Scientist: The target is a bacterial VRR-NUC domain-containing protein.

Target sequence: MAEATPCTCPEINDQDWHNMDQNWTGKFFYFEDIPHVFNVPVGYDKKLQQMKADIQRKGYQPVNPDMVLYLPGTFQGRVMMEIKDPEQLDANVEQFDNARMLSRVFRGARKRLGDAISELKAFTQDRAHIDPVRIYFWQVTCPKCEKQRGGNKTVLFGRV

Starting minibinder: NDEDYYPGAYDFDPEEARRAYERRVARIRASGSPDADREIELLERLYRALMNKDFEEIYRLIQ

This is the structural model for those sequences.
């Protein structure tokens, strides 16, 4: 029997993210673009590690190093991490403008993620009376840790 | 591995995906590639897998 490797996935307080409505206008994010093939990312883990290494190498300060936002796409998506008040901006730094973010916590099997997306859209309709223009995903529980943590946890952010 | 999480599978516009597929087919035909027929055949399989939400098949095909 292989010994269990301790899970290093972050632990979050659901109350901080479930049914929340936040203003992210003015926040800075460092990002890395990820090629996709019909909504399937190519090299996701490599790009994620590249992003983290570049943030450190360029001297940017993560606001929360445990929070990684993922924006999928048909042929291109990106991973992103918030950075604090960067002294210099480069091509991989985006500042959010007019960014109201409505978020929900999802616990469940990955095949039910479609239901989580529908619930987020219902929440944004109820709270902001519009659908989100983009949905970002924070995979709090990685697949390797699901058994230790008792399931998958993902935070969905709807940008309105 | 690094492709085992596919949230884009659950939030895509089928009409935009169809247009992207058609544009890619047209590009391949215009390229004059001797492999164009084979590339289009693979792309068609990928597109059908997307429409059937068979993302493990997409992952397998792009290996």
């Amino acid at each position: 029997m292989a010994e269990a490797t301790p899970c290093t996935c972050p632990e979050i307080n659901d109350q901080d993210w479930h049914n929340m409505d936040q203003n992210w206008t003015g926040k800075f994010f460092y990002f890395e673009d990820i090629p996709h093939v019909f909504n399937v990312p190519v090299g996701y883990d490599k790009k994620l590690q590249q992003m983290k290494a570049d943030i450190q190498r360029k001297g940017y300060q993560p606001v929360n190093p445990d929070m990684v936002l993922y924006l999928p796409g048909t042929f291109q998506g990106r991973v992103m991490m918030e950075i604090k008040d960067p002294e210099q901006l480069d091509a991989n730094v985006e500042q959010f403008d007019n960014a109201r973010m409505l978020s929900r916590v999802f616990r469940g099997a990955r095949k039910r993620l479609g239901d989580a997306i529908s619930e987020l859209k219902a929440f944004t309709q109820d709270r902001a009376h519009i659908d989100p223009v983009r949905i970002y995903f924070w995979q709090v529980t990685c697949p390797k840790c699901e058994k230790q943590r008792g399931g998958n946890k993902t935070v969905l952010f709807g940008r309105v | 591995n690094d492709e085992d999480y596919y949230p884009g599978a659950y939030d895509f516009d089928p009409e935009e995906a169809r247009r992207a597929y058609e544009r890619r087919v047209a590009r391949i035909r215009a390229s004059g590639s001797p492999d164009a027929d084979r590339e289009i055949e693979l792309l068609e399989r990928l597109y059908r897998a997307l429409m059937n939400k068979d993302f493990e098949e997409i992952y397998r095909l792009i290996q």

All structures and binding outcomes here are computed predictions, not measurements.

The first round makes F12->L in a binder loop + F55->Y in helix 4. What happens?

Colleague: The modelled interaction gets weaker. In the starting design, F12 grazes target N39 and F55 rests on target V40. The variant cannot be placed reliably, so neither change can be singled out.

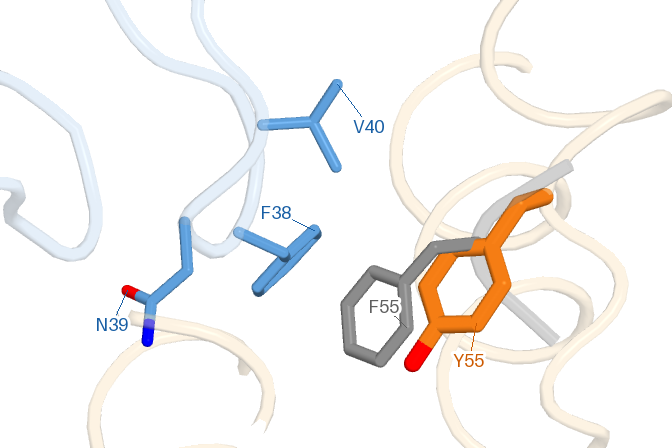
F55->Y near target F38, N39 and V40, with the old side chain gray, the new one orange and target residues blue. Dashes in these pictures mark polar contacts in a single prediction; the text goes by what most predictions agree on, which may be fewer bonds.

Scientist: Back on the starting design, what about P7->F in helix 1?

Colleague: It is predicted to diminish binding. P7 sits against target Y70 and F137. No dependable pose emerges for phenylalanine, whose ring may be too bulky beside those aromatics.

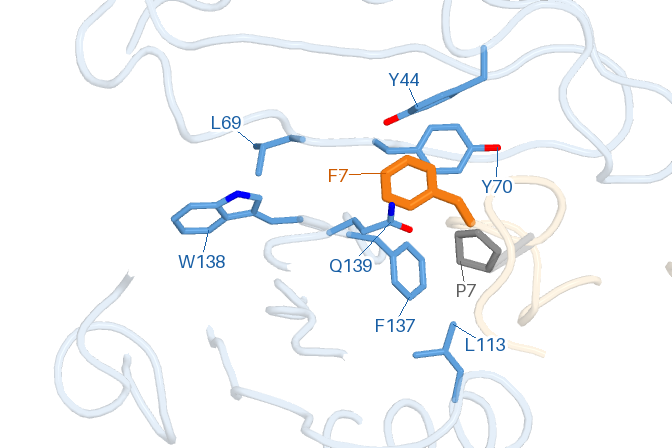
P7->F overlaid on the earlier pose, near target Y70, L113 and F137.

Scientist: And P7->F + D11->F, both in helix 1?

Colleague: Again the modelled interaction weakens, with no clear pose. Binder D11 lies against target I117 and forms a salt bridge with K121. Phenylalanine cannot pair charges that way, though P7->F was already harmful alone.

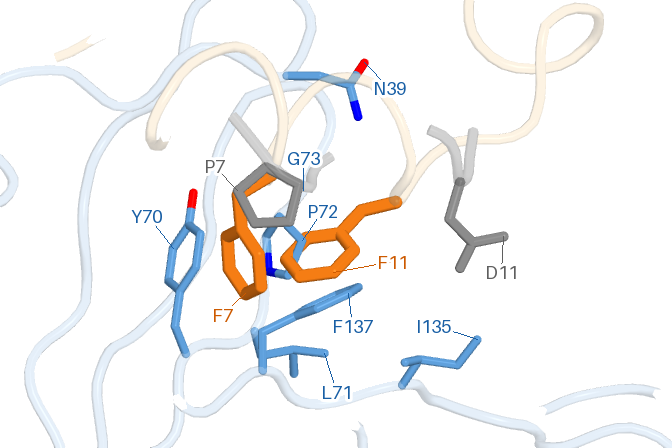
P7->F + D11->F overlaid on the earlier pose, near target N39, Y70, I135 and F137.

Scientist: How does Y5->V + Y21->V + R24->Y + L50->M fare?

Colleague: Predicted binding diminishes. Across the first three helices, Y5 meets target R110, Y21 and L50 meet target F38, and R24 meets target F75. The valines probably remove useful aromatic surface, but the variant's placement is uncertain.

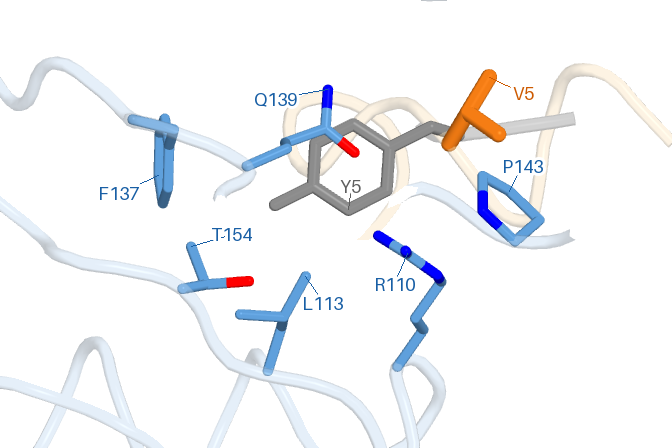
Y5->V near target R110, Q139 and P143.

Scientist: What does D2->S do in the N-terminal loop?

Colleague: The modelled interaction gets stronger, and this becomes the incumbent, the design that later changes build on. Neither aspartate nor serine holds a steady target contact. Binder L50 newly touches target N39, but the contacts don't really explain the gain.

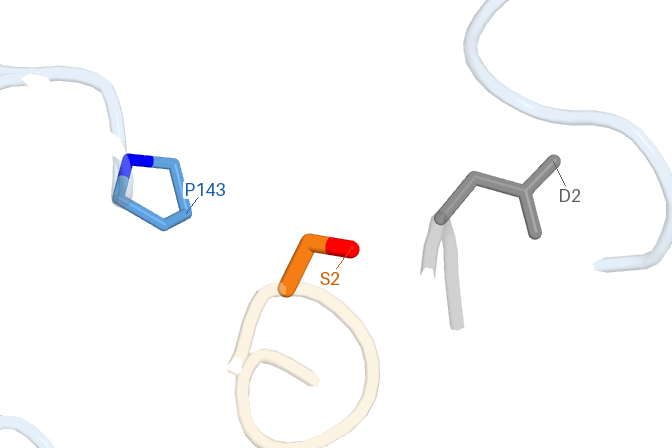
D2->S near target P143, with the old binder overlaid on the new pose.

Scientist: Next is D4->Q + P7->I in helix 1, together with E39->Q + L46->A in helix 3.

Colleague: That is predicted to boost binding greatly, and all four carry forward. D4 had no steady partner, whereas Q4 lies against target R110 and P143 and makes a backbone hydrogen bond with Q139. I7 keeps proline's contacts with target Y70, L113 and F137 and adds R110 and Q139. Binder Q39, like E39, has no lasting contact, while A46 keeps target F38 but gives up V37.

Elsewhere, binder Y5 trades target Q139 for a hydrogen bond to D45, and binder Y10 reaches target K111. Isoleucine may fill the hydrophobic site without phenylalanine's bulk, though no single change can take the credit.

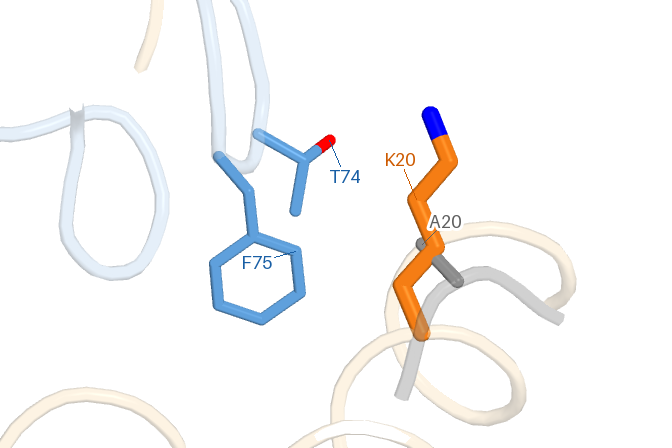
A20->K near target T74 and F75.

Scientist: I skipped one: A20->K in helix 2 + L43->I in helix 3 comes just before that round, on the D2->S design. How does it do?

Colleague: The modelled interaction gets much weaker than with D2->S alone, so neither change is kept. A20 rests on target T74 and F75, and L43 on target F38 and F75. With no trustworthy pose, either the long charged lysine or isoleucine's different branching could be responsible.

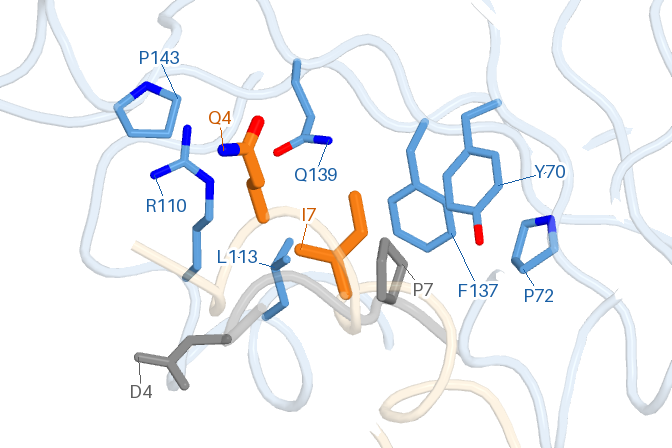
P7->I + D4->Q near target Y70, R110, L113, F137, Q139 and P143.

Scientist: On the incumbent carrying Q4 and I7, what comes of Y5->E in helix 1?

Colleague: Predicted binding diminishes sharply. Y5 lies against target Y44 and D45 and hydrogen bonds to D45, while glutamate finds no steady partner. Its negative charge is plausibly repelled by that aspartate. Binder Q4 also loses its hold on target Q139 and P143.

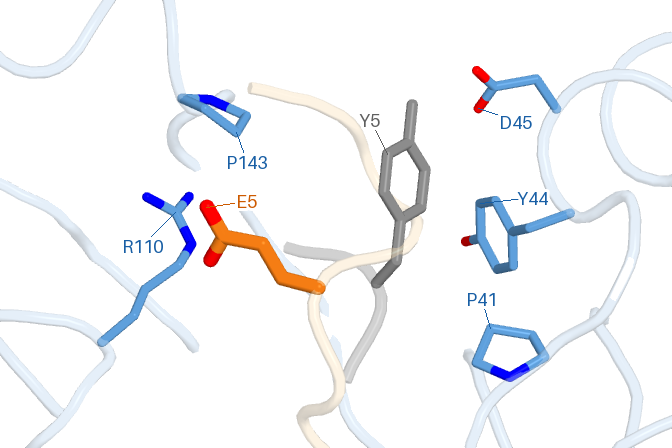
Y5->E near target Y44 and D45.

Scientist: And Y21->W in helix 2?

Colleague: The modelled interaction is essentially unchanged, so the incumbent stays. Either ring rests on target F38, and binder A20 gains contact with target T74. The larger aromatic seems tolerated without adding much.

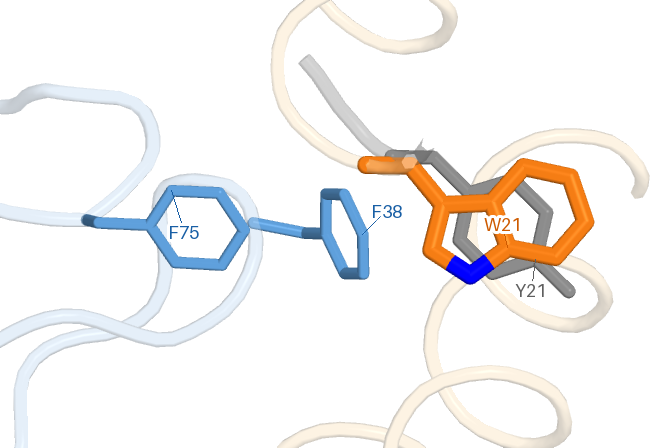
Y21->W near target F38 and F75.

Scientist: What about Q4->M + I7->E + F12->L + I62->V?

Colleague: The modelled interaction becomes far weaker, and the binder shifts. M4 moves onto target Y70, F137 and Q139 without the backbone hydrogen bond, and E7 retains only target L113. L12 gains target F38, while V62 in helix 4 keeps target V37 and V42 but loses V40. A charge in the hydrophobic site around position 7 is a likely cost, though it isn't tested alone.

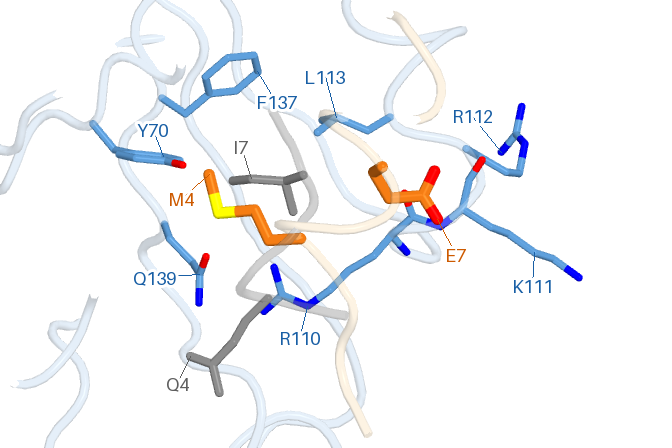
I7->E + Q4->M near target Y70, R110, L113, F137 and Q139.

Scientist: How does D11->S in helix 1 turn out?

Colleague: It is predicted to diminish binding greatly. D11 has a salt bridge with target K121 and a backbone hydrogen bond with N39. Serine only brushes target N39, I117 and F137, and binder Q4 and I7 lose contacts too. Aspartate may help seat the whole helix.

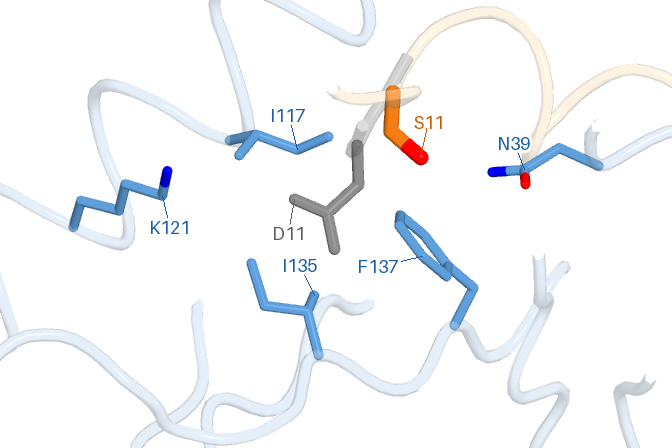
D11->S near target N39, I117, K121 and F137.

Scientist: Then N1->V + Y5->L + G8->M + A20->F?

Colleague: A much weaker modelled interaction results, with no settled pose. In the incumbent, N1 touches target P143, Y5 hydrogen bonds to target D45, G8 makes a backbone hydrogen bond with target N39, and A20 skims target T74 and F75. Leucine lacks tyrosine's hydroxyl, and methionine may not fit where glycine does, but these effects can't be separated.

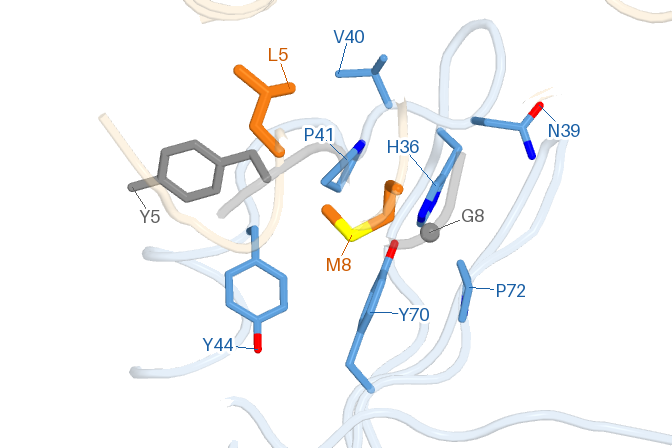
G8->M + Y5->L near target N39, P41, Y44 and Y70.

Scientist: What follows from Q4->S + A20->K + L43->D + Y59->L?

Colleague: Expected binding diminishes steeply, and the variant can't be positioned with confidence. Besides altering Q4 beside target Q139 and A20 beside target T74, it replaces the helix 4 ring resting on target V40. Putting aspartate against target F38 and F75 looks especially unfavorable, though any of the changes could contribute.

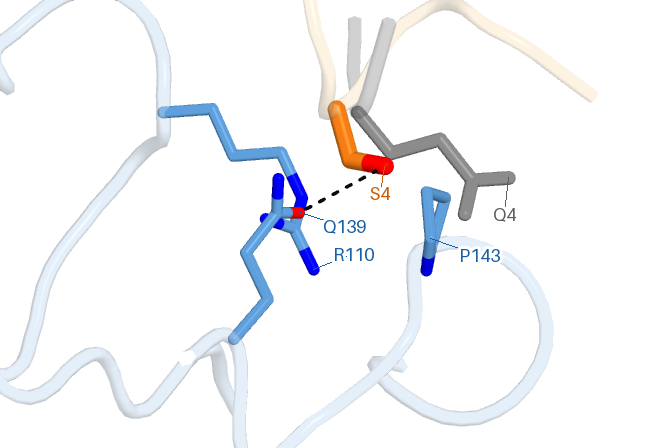
Q4->S near target R110, Q139 and P143.

Scientist: And L43->A alone, in helix 3?

Colleague: The modelled interaction gets far weaker. L43 spans target F38 and F75, and with alanine no reliable pose remains. That suggests those rings need a sizeable hydrophobic partner here.

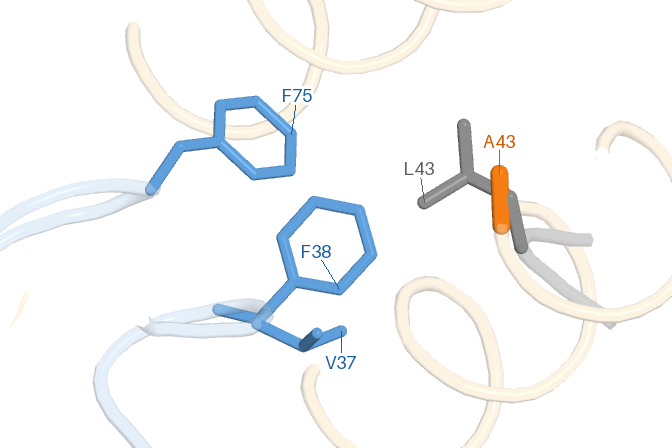
L43->A overlaid on the earlier pose, near target V37, F38 and F75.

Scientist: What does A20->Y do in helix 2?

Colleague: Predicted binding holds about level, and the incumbent stays. Tyrosine settles against target F38, T74 and F75, and binder E16 gains a hydrogen bond to target T74. Losses may offset this: binder Q4 leaves target R110, R24 leaves target F75, and D11 loses its salt bridge.

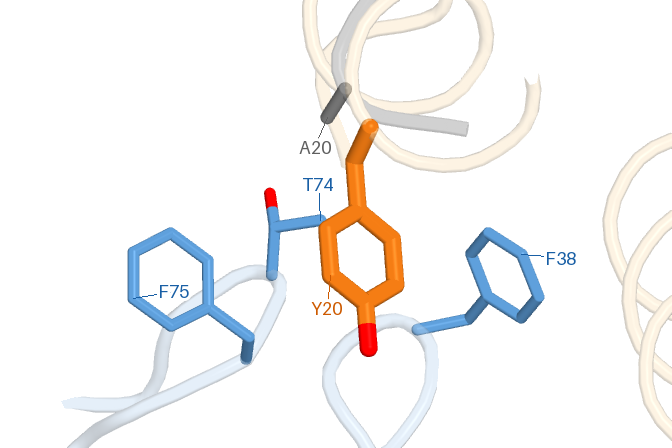
A20->Y near target F38, T74 and F75.

Scientist: How about A9->R in helix 1 + Y21->F in helix 2?

Colleague: The pair is predicted to diminish binding severely, leaving the pose unresolved. A9 just reaches target F38, N39 and V40, so arginine may crowd that loop. Y21 rests on target F38, and losing its hydroxyl could also matter.

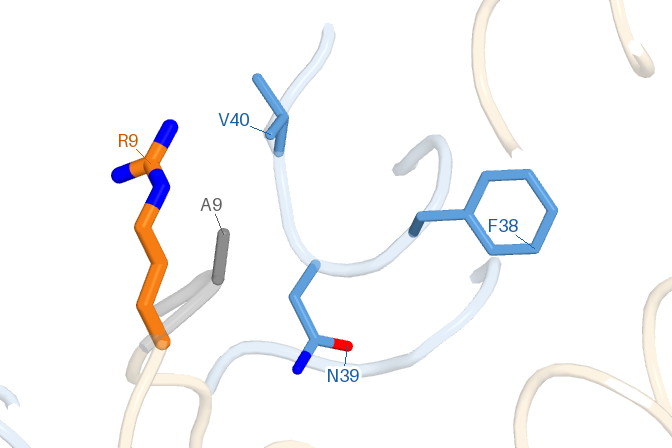
A9->R overlaid on the earlier pose, near target F38, N39 and V40.

Scientist: And F12->L + Q63->N, both in loops?

Colleague: The modelled interaction gets stronger, and both join the incumbent. Where F12 only grazed target N39, L12 nestles against target F38 and N39. Q63 had no steady partner, but N63 hydrogen bonds to the backbone of target P41 and G43. Either could help, and F12->L has appeared in losing combinations too. Binder D11 gains target I135 and loses its salt bridge to K121, so that charge pair seems dispensable.

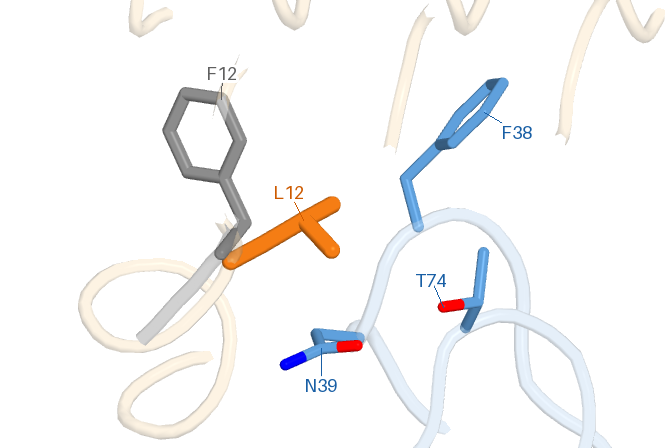
F12->L near target F38, N39 and T74.

Scientist: What happens with A17->I in helix 2?

Colleague: Predicted binding diminishes greatly. A17 lightly touches target F38, and the variant has no convincing pose. There may be too little room for a branched side chain.

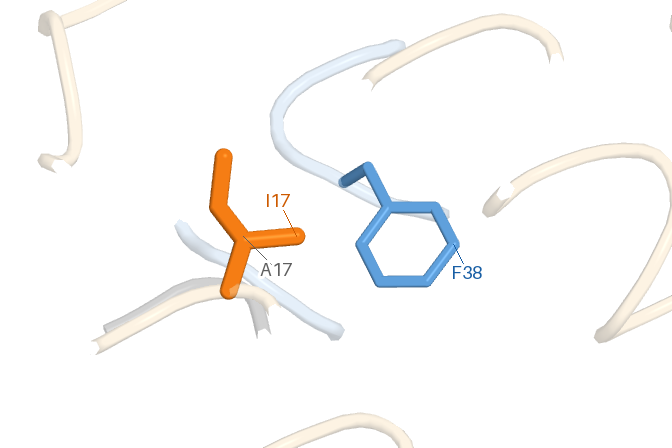
A17->I overlaid on the earlier pose, near target F38.

Scientist: And Q4->V in helix 1?

Colleague: It makes the modelled interaction much weaker. Valine touches target Y44, Y70 and Q139, giving up R110, P143 and the backbone hydrogen bond with Q139. Binder Y6, I7 and D11 also lose contacts, so the longer, polar glutamine may position the helix better.

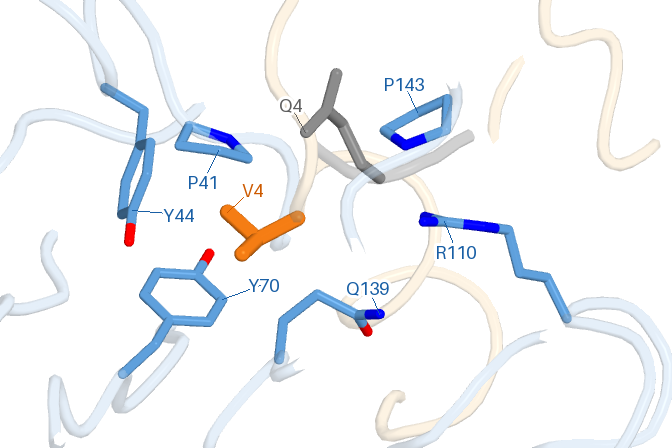
Q4->V near target Y44, Y70, R110, Q139 and P143.

Scientist: Which design comes out best?

Colleague: The one with D2->S + D4->Q + P7->I + F12->L + E39->Q + L46->A + Q63->N. Its modelled interaction is far stronger than the starting design's, and its interface is confidently predicted.

Final sequence: NSEQYYIGAYDLDPEEARRAYERRVARIRASGSPDADRQIELLERAYRALMNKDFEEIYRLIN

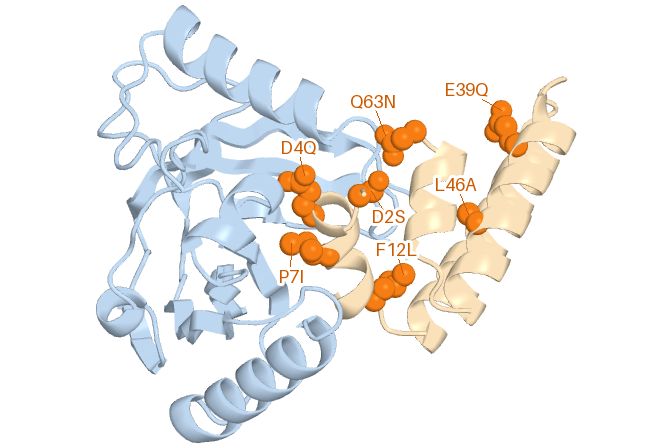
The final complex, with the target pale blue, the binder pale orange and side chains that differ from the start as orange spheres.

Scientist: So what does this target want from a binder?

Colleague: In helix 1, the predictions favor glutamine at 4 for target Q139, tyrosine at 5 for target Y44 and D45, and a medium-sized hydrophobic residue at 7 for target Y70, L113 and F137, with G8, Y10 and D11 retained. They favor surrounding target F38 with leucines at 12, 43 and 50 and aromatics at 21 and 47. Binder I58, Y59 and I62 cover target V40, and the amide of N63 meets the nearby target backbone.

They disfavor an acid at 5, phenylalanine at 7, valine at 4, serine at 11, isoleucine at 17 and shrinking L43. Charges at 7 or 43 and large residues at 8 or 9 also look risky, though that evidence comes only from combined changes.